Designing a minibinder for a bacterial DUF4359 domain-containing protein

Target sequence: MESSWLPPRFSLGKMSFLATFGATSFACLGAAMAITNPTPAAYSRYATHQLTQYAQSNICAEAPTAFGLKEECRSLLKSNQPEIQSFIMSHTDRRNFFFFSVYTTDLAIASFLPSYQLQTIGLFQGFYVVRMEQ

Starting binder sequence: HEERRRRNEELAERLRPLMRQNLDEALALARARRRAGSGPESEALKAAAFQLLLDAVIIDLRIEELEEEEEEEEQ

This is the structural model for those sequences.
């Protein structure tokens, strides 16, 4: 007759609710990160855009004083976007960590120069460059 | 050390003319491409000009890296 003193003092529903809410939130975050983990194609487009902007601002600006040469420089870059993208893809290694990726791009121009490496972290459909020596 | 900084300065000074040479040659080939019109010759000139321009860009990136290292050492 004493079973009436067994109140549900511990809120199993509250404990279960808090654990479920936390687990559900963590699972949603993980799924969102996995779905938005950038692809190699997305990286190549990003990197192509960045390289093109750099070249237009820093290389085409140094074109000779002859008229039209700066426009020719810009046109050459714009008309060869697929070639820039192909160069980047062929020189990039992707490490996929499921929720994010690390892209390592090796820029080498000739055998007489050491290679120049860039590392880029991809997550949430974004890219964040981390500079490397060597 | 001082020796590494001097080496970086010397390398950057040697790379600048190389970058400019590649840029100038790329633009010369691009102008020749316009005179060639369309066809296999034009596409070959476009590809050669682009390769030279890409090399110039990469050389400039290397120069920027060397100059950035020098600035860090001065700080």
């Amino acid at each position: 007759m004493e079973s009436s003193w067994l109140p549900p003092r511990f809120s199993l529903g509250k404990m279960s609710f808090l654990a479920t809410f936390g687990a559900t939130s963590f699972a949603c975050l993980g799924a969102a990160m996995a779905i938005t983990n950038p692809t190699p194609a997305a990286y190549s487009r990003y990197a192509t855009h960045q390289l093109t902007q750099y070249a237009q601002s820093n290389i085409c600006a140094e074109a000779p004083t002859a008229f039209g040469l700066k426009e020719e420089c810009r046109s050459l870059l714009k008309s060869n976007q697929p070639e820039i993208q192909s160069f980047i893809m062929s020189h990039t290694d992707r490490r996929n960590f499921f929720f994010f990726s690390v892209y390592t791009t090796d820029l080498a121009i000739a055998s007489f120069l050491p290679s120049y490496q860039l590392q880029t972290i991809g997550l949430f459909q974004g890219f964040y460059v981390v500079r490397m020596e060597q | 050390h001082e020796e590494r900084r001097r080496r970086n300065e010397e390398l950057a000074e040697r790379l600048r003319p190389l970058m400019r040479q590649n840029l100038d040659e790329a633009l010369a080939l691009a102008r020749a491409r316009r005179r060639a019109g369309s066809g296999p010759e034009s596409e070959a000139l476009k590809a050669a000009a682009f390769q030279l321009l890409l090399d110039a860009v990469i050389i400039d990136l290397r120069i920027e890296e060397l100059e950035e290292e020098e600035e860090e050492e001065e700080q």

All structures and effects on binding described here are computed predictions, not laboratory measurements.

1. What happens with Asp24→Thr, at a site in the binder's first helix that has no steady target contact? Prediction: The modelled interaction is essentially unchanged. Threonine also makes no lasting contact, which probably explains the indifference. The starting design remains the parent, the best design so far, on which each new variant is built.

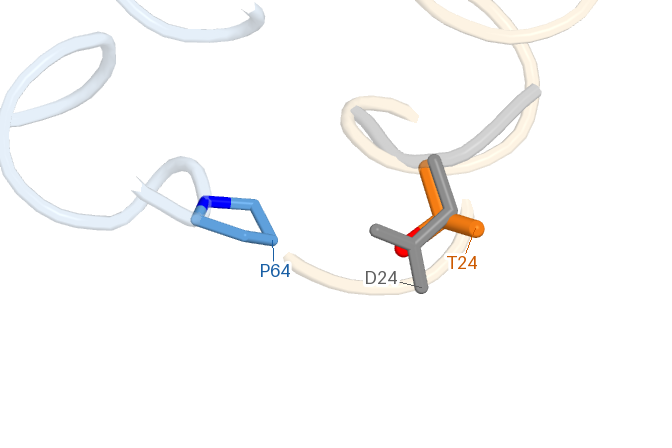
Asp24→Thr near target Pro64, with the old side chain gray, the new one orange and the target blue. The close-ups each come from a single predicted structure, whose polar contacts are dashed; only those that persist from model to model count as bonds in the text.

2. Glu64, in the binder's second helix, only grazes target Tyr54. Does shortening it with Glu64→Asp matter? Prediction: The swap is tolerated. Aspartate hydrogen-bonds to Tyr54 and binder Glu68 gains a salt bridge to target Arg131, but binder Glu69 approaches the like-charged target Glu133, perhaps offsetting those gains. The parent stays.

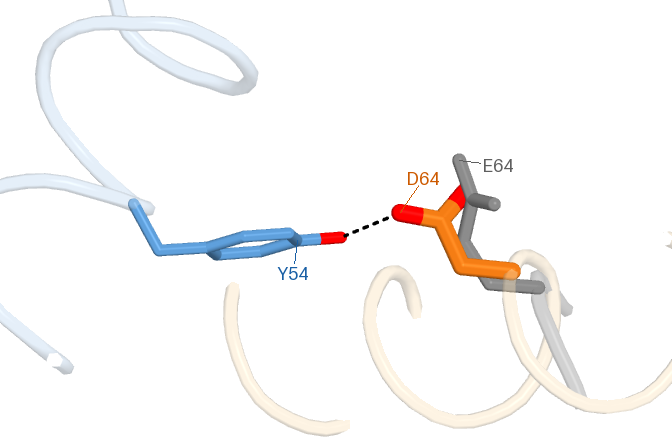
Glu64→Asp beside target Tyr54.

3. What do Ala49→Tyr, Ala56→Ile, Ile58→Phe and Glu64→Tyr do together? In the parent's second helix, Ala49 rests on target Leu76, Ile58 meets target Phe87, Leu107 and Ile109, and Ala56 and Glu64 brush target Ile59 and Tyr54, respectively. Prediction: The variant is far less likely to bind, by the model, and is dropped. It cannot be placed reliably on the target. Added bulk may crowd the interface, though no single swap can be blamed.

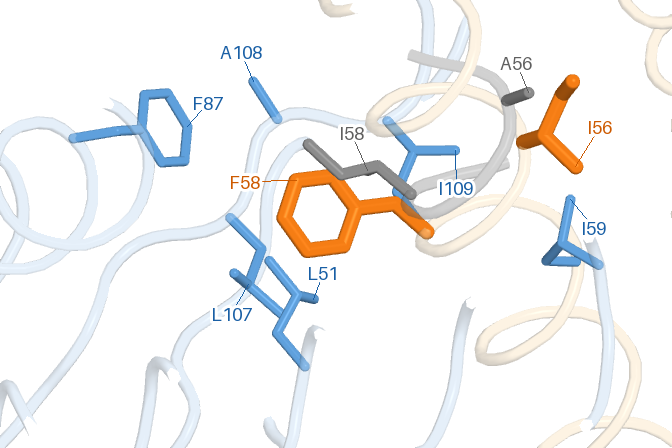
Ile58→Phe and Ala56→Ile among target Ile59, Phe87, Leu107 and Ile109.

4. Binder Leu53 nestles against Cys73, Leu76 and Leu77 on a target helix. What follows from Leu53→Asp? Prediction: The modelled interaction gets much weaker, and leucine stays. No dependable bound arrangement emerges, probably because burying a carboxylate in this nonpolar patch strips away its water without supplying a partner.

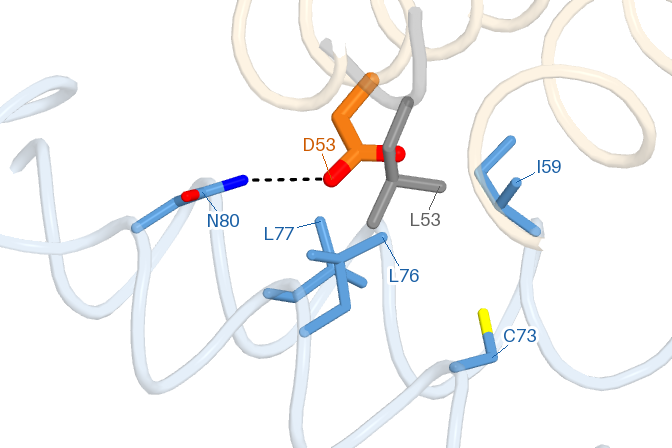
Leu53→Asp against target Cys73, Leu76 and Leu77.

5. How does the binder fare with Ala30→Ile, Ala49→Arg, Asp60→Ala and Leu61→Ile? Its Ala30 touches target Glu72, Ala49 target Leu76, and Leu61 target Tyr54, while Asp60 hydrogen-bonds to that tyrosine and leans on target Ile59. Prediction: Binding is expected to weaken greatly, so the set is discarded. All four positions keep contacts, although Ala60 bonds to Tyr54 only through backbone and binder Leu27 loses target Leu69. Crowding at 49 or losing the aspartate could contribute.

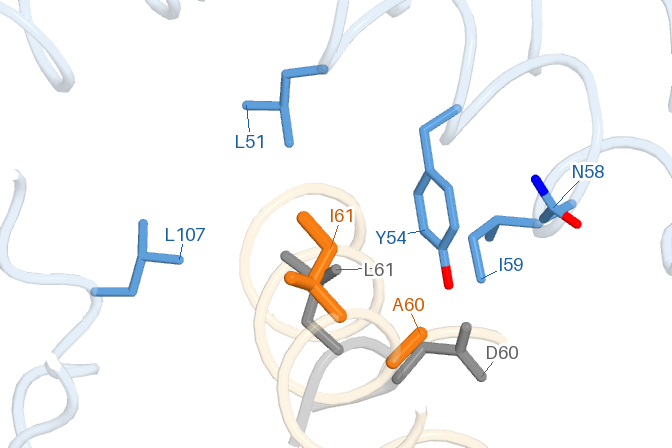
Asp60→Ala and Leu61→Ile around target Tyr54 and Ile59.

6. Ala30 in the binder's first helix lies against target Glu72. What does Ala30→Asn change? Prediction: Modelled binding holds level, and the parent is retained. Asparagine just skims target Glu72 and Leu76, suggesting that this position contributes little.

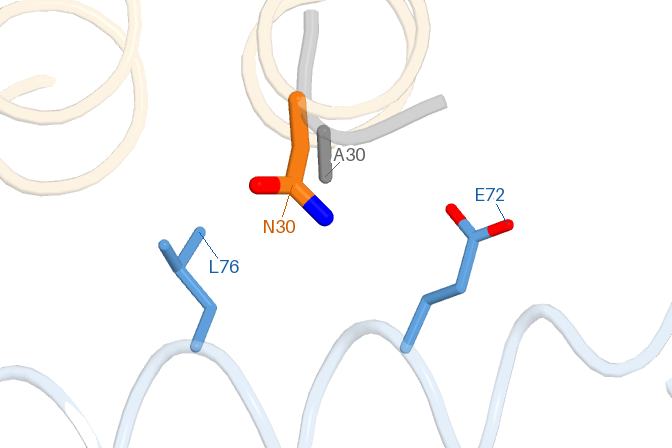
Ala30→Asn near target Glu72 and Leu76.

7. What if Ala49→Trp alone replaces the binder's methyl group facing target Leu76? Prediction: The swap is severely damaging in the model and is not kept. Tryptophan reaches target Leu76 and Asn80, but binder Phe50 loses Asn80 and contacts along the first helix rearrange. The large ring probably shifts helices that alanine lets sit close together.

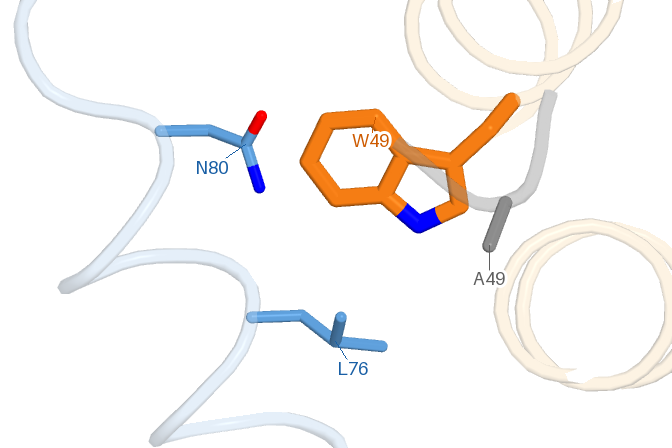
Ala49→Trp beside target Leu76 and Asn80.

8. What comes of Ala49→Ser, Phe50→Asp, Ile59→Leu and Leu61→Ala? In the parent, Ala49 contacts target Leu76, Phe50 covers target Asn80, Glu83 and Ile84, Ile59 meets target Ile109, and Leu61 meets target Tyr54. Prediction: The model finds binding far less likely, so the parent stands. The variant has no trustworthy placement. Lost nonpolar surface and an acid near target Glu83 are plausible causes, but neither is isolated.

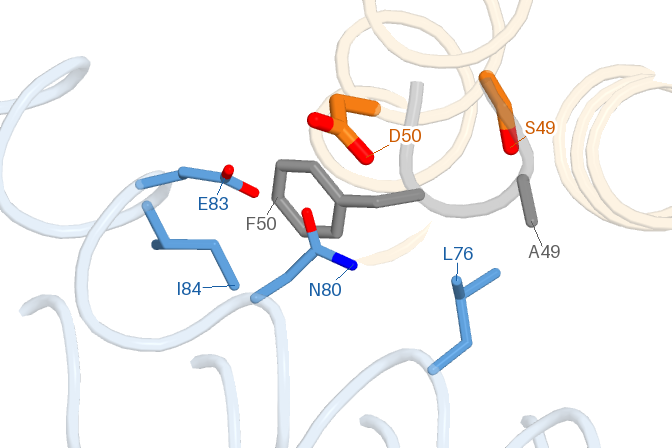
Phe50→Asp and Ala49→Ser facing target Leu76, Asn80, Glu83 and Ile84.

9. Binder Ala56 makes only glancing contact with target Ile59. How does Ala56→Arg fare? Prediction: Computed binding weakens sharply, and alanine is kept. The model cannot settle on a complex, which suggests that a long, charged side chain does not fit here. Light contact need not mean spare room.

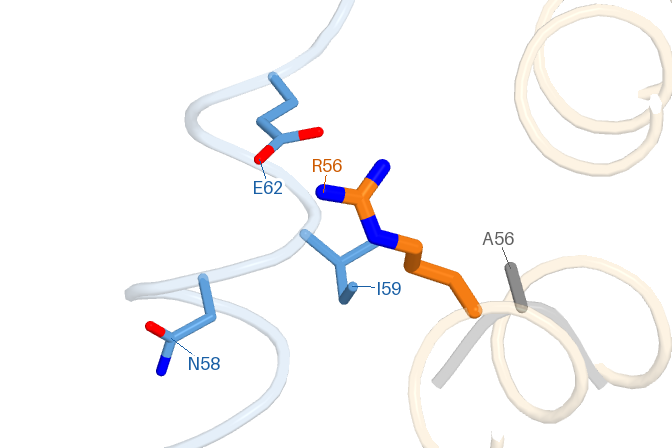
Ala56→Arg, overlaid on the parent's pose, near target Asn58, Ile59 and Glu62.

10. What is the effect of Ala49→Gly, which removes the binder side chain resting on target Leu76? Prediction: The modelled interaction gets weaker, so Ala49 remains. Glycine hardly reaches Leu76, and binder Leu27 and Ile58 lose target Leu69 and Phe87, respectively. Alanine probably offers both a snug fit and better helix stability.

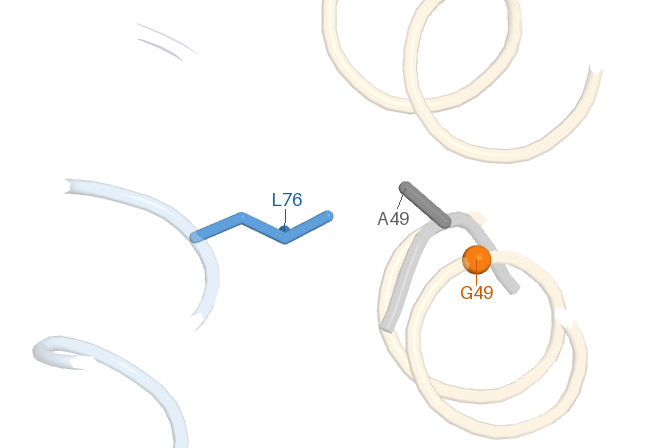
Ala49→Gly opposite target Leu76.

11. How do Ala49→Val, Leu53→Arg, Asp60→Asn and Arg62→Lys combine? Binder Ala49 and Leu53 share target Leu76, with Leu53 also on Cys73 and Leu77; binder Asp60 bonds to target Tyr54, and Arg62 grazes target Pro114. Prediction: The combination greatly weakens modelled binding and is set aside. No reliable complex forms. Charge at 53 is a likely contributor, as with aspartate, though the other swaps may matter too.

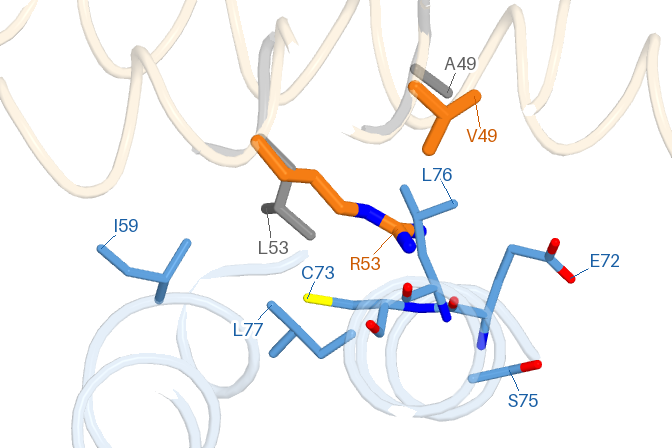
Leu53→Arg and Ala49→Val, overlaid on the parent's pose, by target Cys73, Leu76 and Leu77.

12. Binder Phe50 lies across target Asn80, Glu83 and Ile84. What does Phe50→Leu do? Prediction: The modelled interaction gets stronger, and this variant becomes the parent. Leucine keeps the same partners, while binder Lys46 gains target Asn80 and binder Glu68 pairs with target Arg131. A smaller, still nonpolar side chain may let the helix seat more comfortably.

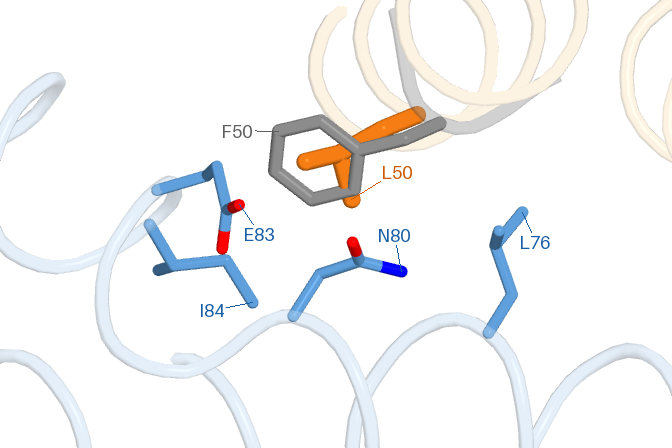
Phe50→Leu against target Asn80, Glu83 and Ile84.

13. What results from Leu15→Tyr, Asp55→Ala, Leu61→Met and Glu64→Lys? In this parent, Leu15 of the first helix touches target Pro114, Asp55 target Ile109, and Leu61 target Tyr54 and Tyr116, while Glu64 hydrogen-bonds to Tyr54. Prediction: The variant is more likely to bind, by the model, and all four swaps carry forward. Tyr15 and Ala55 keep their partners, Met61 adds target Leu107 and a backbone hydrogen bond to Tyr54, and Lys64 lacks glutamate's bond. Removing a charge beside Ile109 or extending the packing at 61 may help, but the credit cannot be divided.

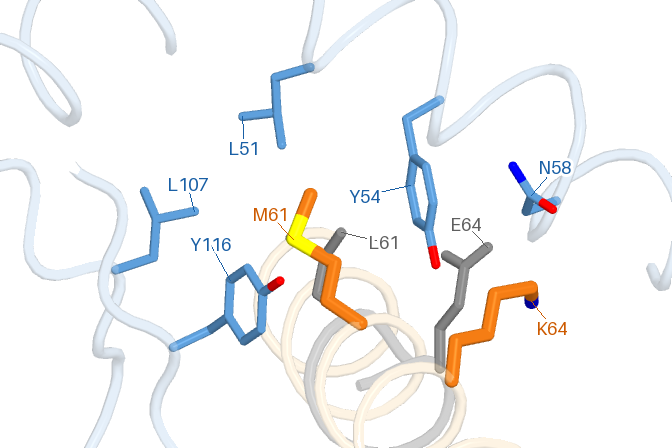
Leu61→Met and Glu64→Lys among target Tyr54, Asn58, Leu107 and Tyr116.

14. What about Ala49→Gly, Leu50→Phe, Asp60→Lys and Glu68→Ala? Binder Ala49 touches target Leu76, and Leu50 target Asn80 and Ile84. Binder Asp60 bonds to target Tyr54 near the like-charged target Glu62, and Glu68 pairs with target Arg131. Prediction: Expected binding weakens, leaving the parent in place. Lys60 gains a salt bridge to Glu62, but its Tyr54 bond and the Arg131 pairing are gone. The swaps at 49 and 50 each restore a residue disfavored in an earlier single comparison, so they may also contribute.

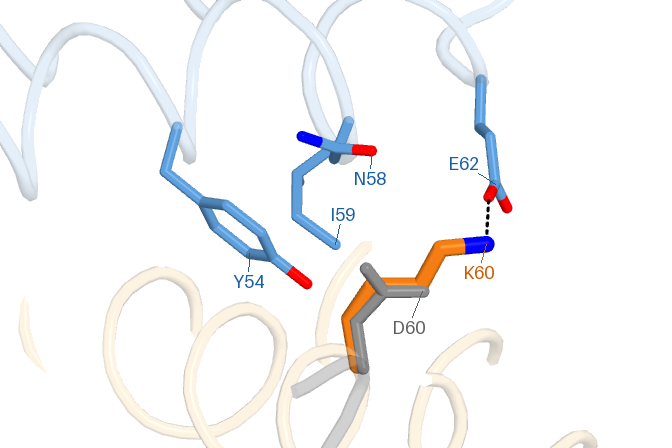
Asp60→Lys near target Tyr54, Asn58, Ile59 and Glu62.

15. Binder Val57 sits against target Tyr54, Ala55 and Ile59. How is Val57→Thr received? Prediction: It is tolerated, though not adopted. Threonine keeps those contacts, probably because its branched shape resembles valine's despite the hydroxyl.

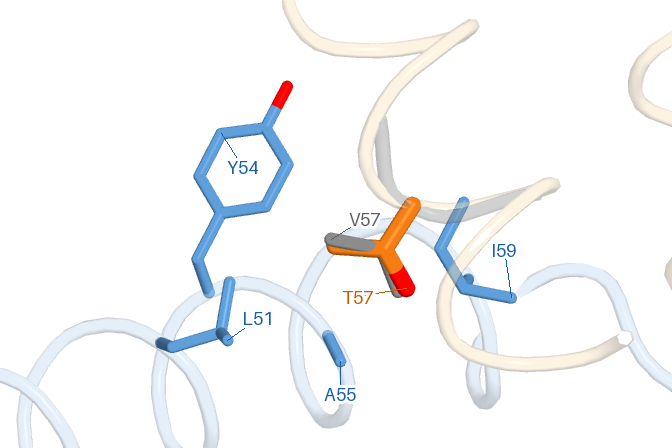
Val57→Thr against target Tyr54, Ala55 and Ile59.

16. Arg62 in the binder's second helix contacts target Gln134. What happens with Arg62→Pro? Prediction: Binding becomes less likely in the model, and arginine stays. Proline touches target Tyr116 instead, and binder Leu54 and Ile58 lose contacts with target Ala108, Ile109 and Ser115. Lacking a backbone amide hydrogen, proline probably distorts the helix.

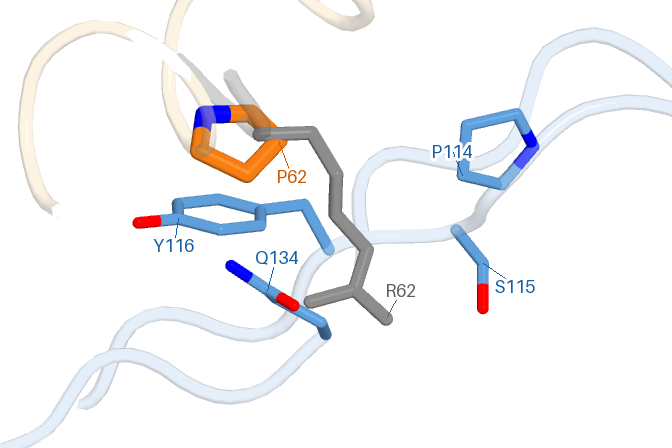
Arg62→Pro near target Pro114, Ser115, Tyr116 and Gln134.

17. Where do Ala30→Leu, Lys46→Glu, Ala56→Val and Met61→Leu lead? Binder Ala30 touches target Glu72, Lys46 meets target Asn80, Ala56 skims target Ile59, and Met61 contacts target Tyr54, Leu107 and Tyr116. Prediction: The modelled interaction stays about the same, so the parent is kept. Leu30 adds target Leu76, Glu46 hydrogen-bonds to target Ser79 and Asn80, and Val56 sits more firmly on Ile59. Leu61 gives up Leu107 and the backbone bond to Tyr54, so gains and losses may cancel.

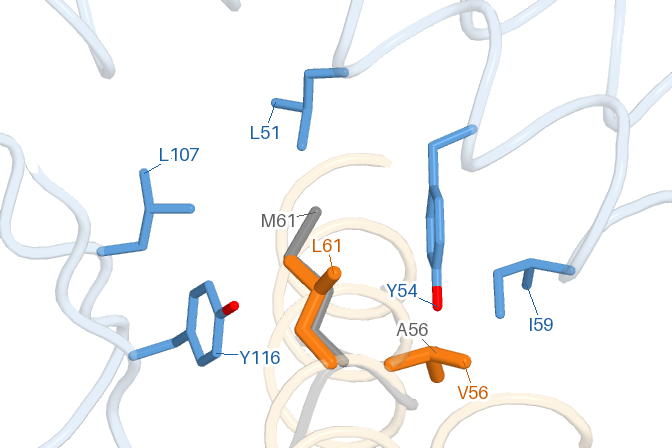
Met61→Leu and Ala56→Val among target Tyr54, Ile59, Leu107 and Tyr116.

18. Binder Lys64 lightly brushes target Tyr54 and Asn58. Does reversing its charge with Lys64→Asp matter? Prediction: Computed binding is little changed, and lysine remains. Aspartate hydrogen-bonds to Tyr54, again without benefit, perhaps because water competes for that bond.

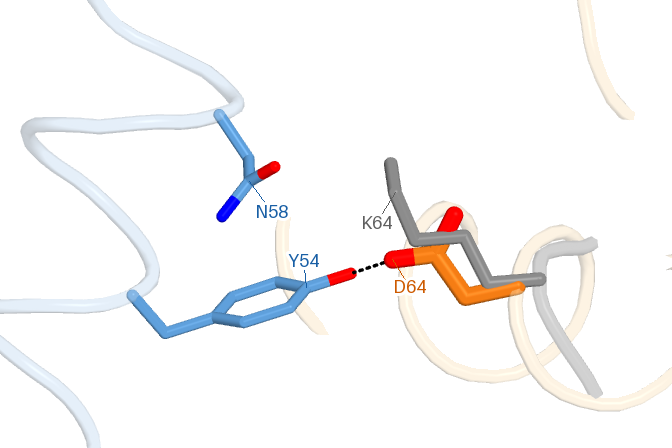
Lys64→Asp beside target Tyr54 and Asn58.

The best design overall is variant 13, which carries Leu15→Tyr, Phe50→Leu, Asp55→Ala, Leu61→Met and Glu64→Lys. Its interface is confidently modelled, and it is predicted to be far more likely to bind than the starting design.

Final sequence: HEERRRRNEELAERYRPLMRQNLDEALALARARRRAGSGPESEALKAAALQLLLAAVIIDMRIKELEEEEEEEEQ

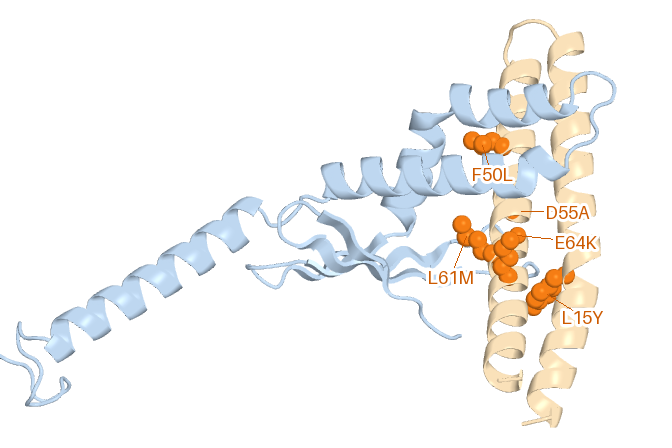
The final complex, with the target pale blue, the binder pale orange and side chains that differ from the start as orange spheres.

The predictions favor a closely fitting, largely nonpolar face on the binder's second helix. Leu53 suits the target's Cys73, Leu76 and Leu77 patch, alanine at 49 beats both glycine and tryptophan, and leucine beats phenylalanine at 50. Position 57 accepts valine or the similarly shaped threonine. Binder Leu54, Ile58 and Met61 extend this face over target Phe87, Leu107, Ile109 and Tyr116, although Met61, like Tyr15, Ala55 and Lys64, is supported only as part of a group.

Around this core, binder Asp60 hydrogen-bonds to target Tyr54, and binder Arg34 and Glu68 form salt bridges with target Glu72 and Arg131, though none is tested alone. Binder positions 24, 30 and 64 allow some variety. The predictions argue against charge at 53, a bulky residue at 49, arginine at 56 and proline at 62, and they do not reliably reward an extra hydrogen bond or salt bridge.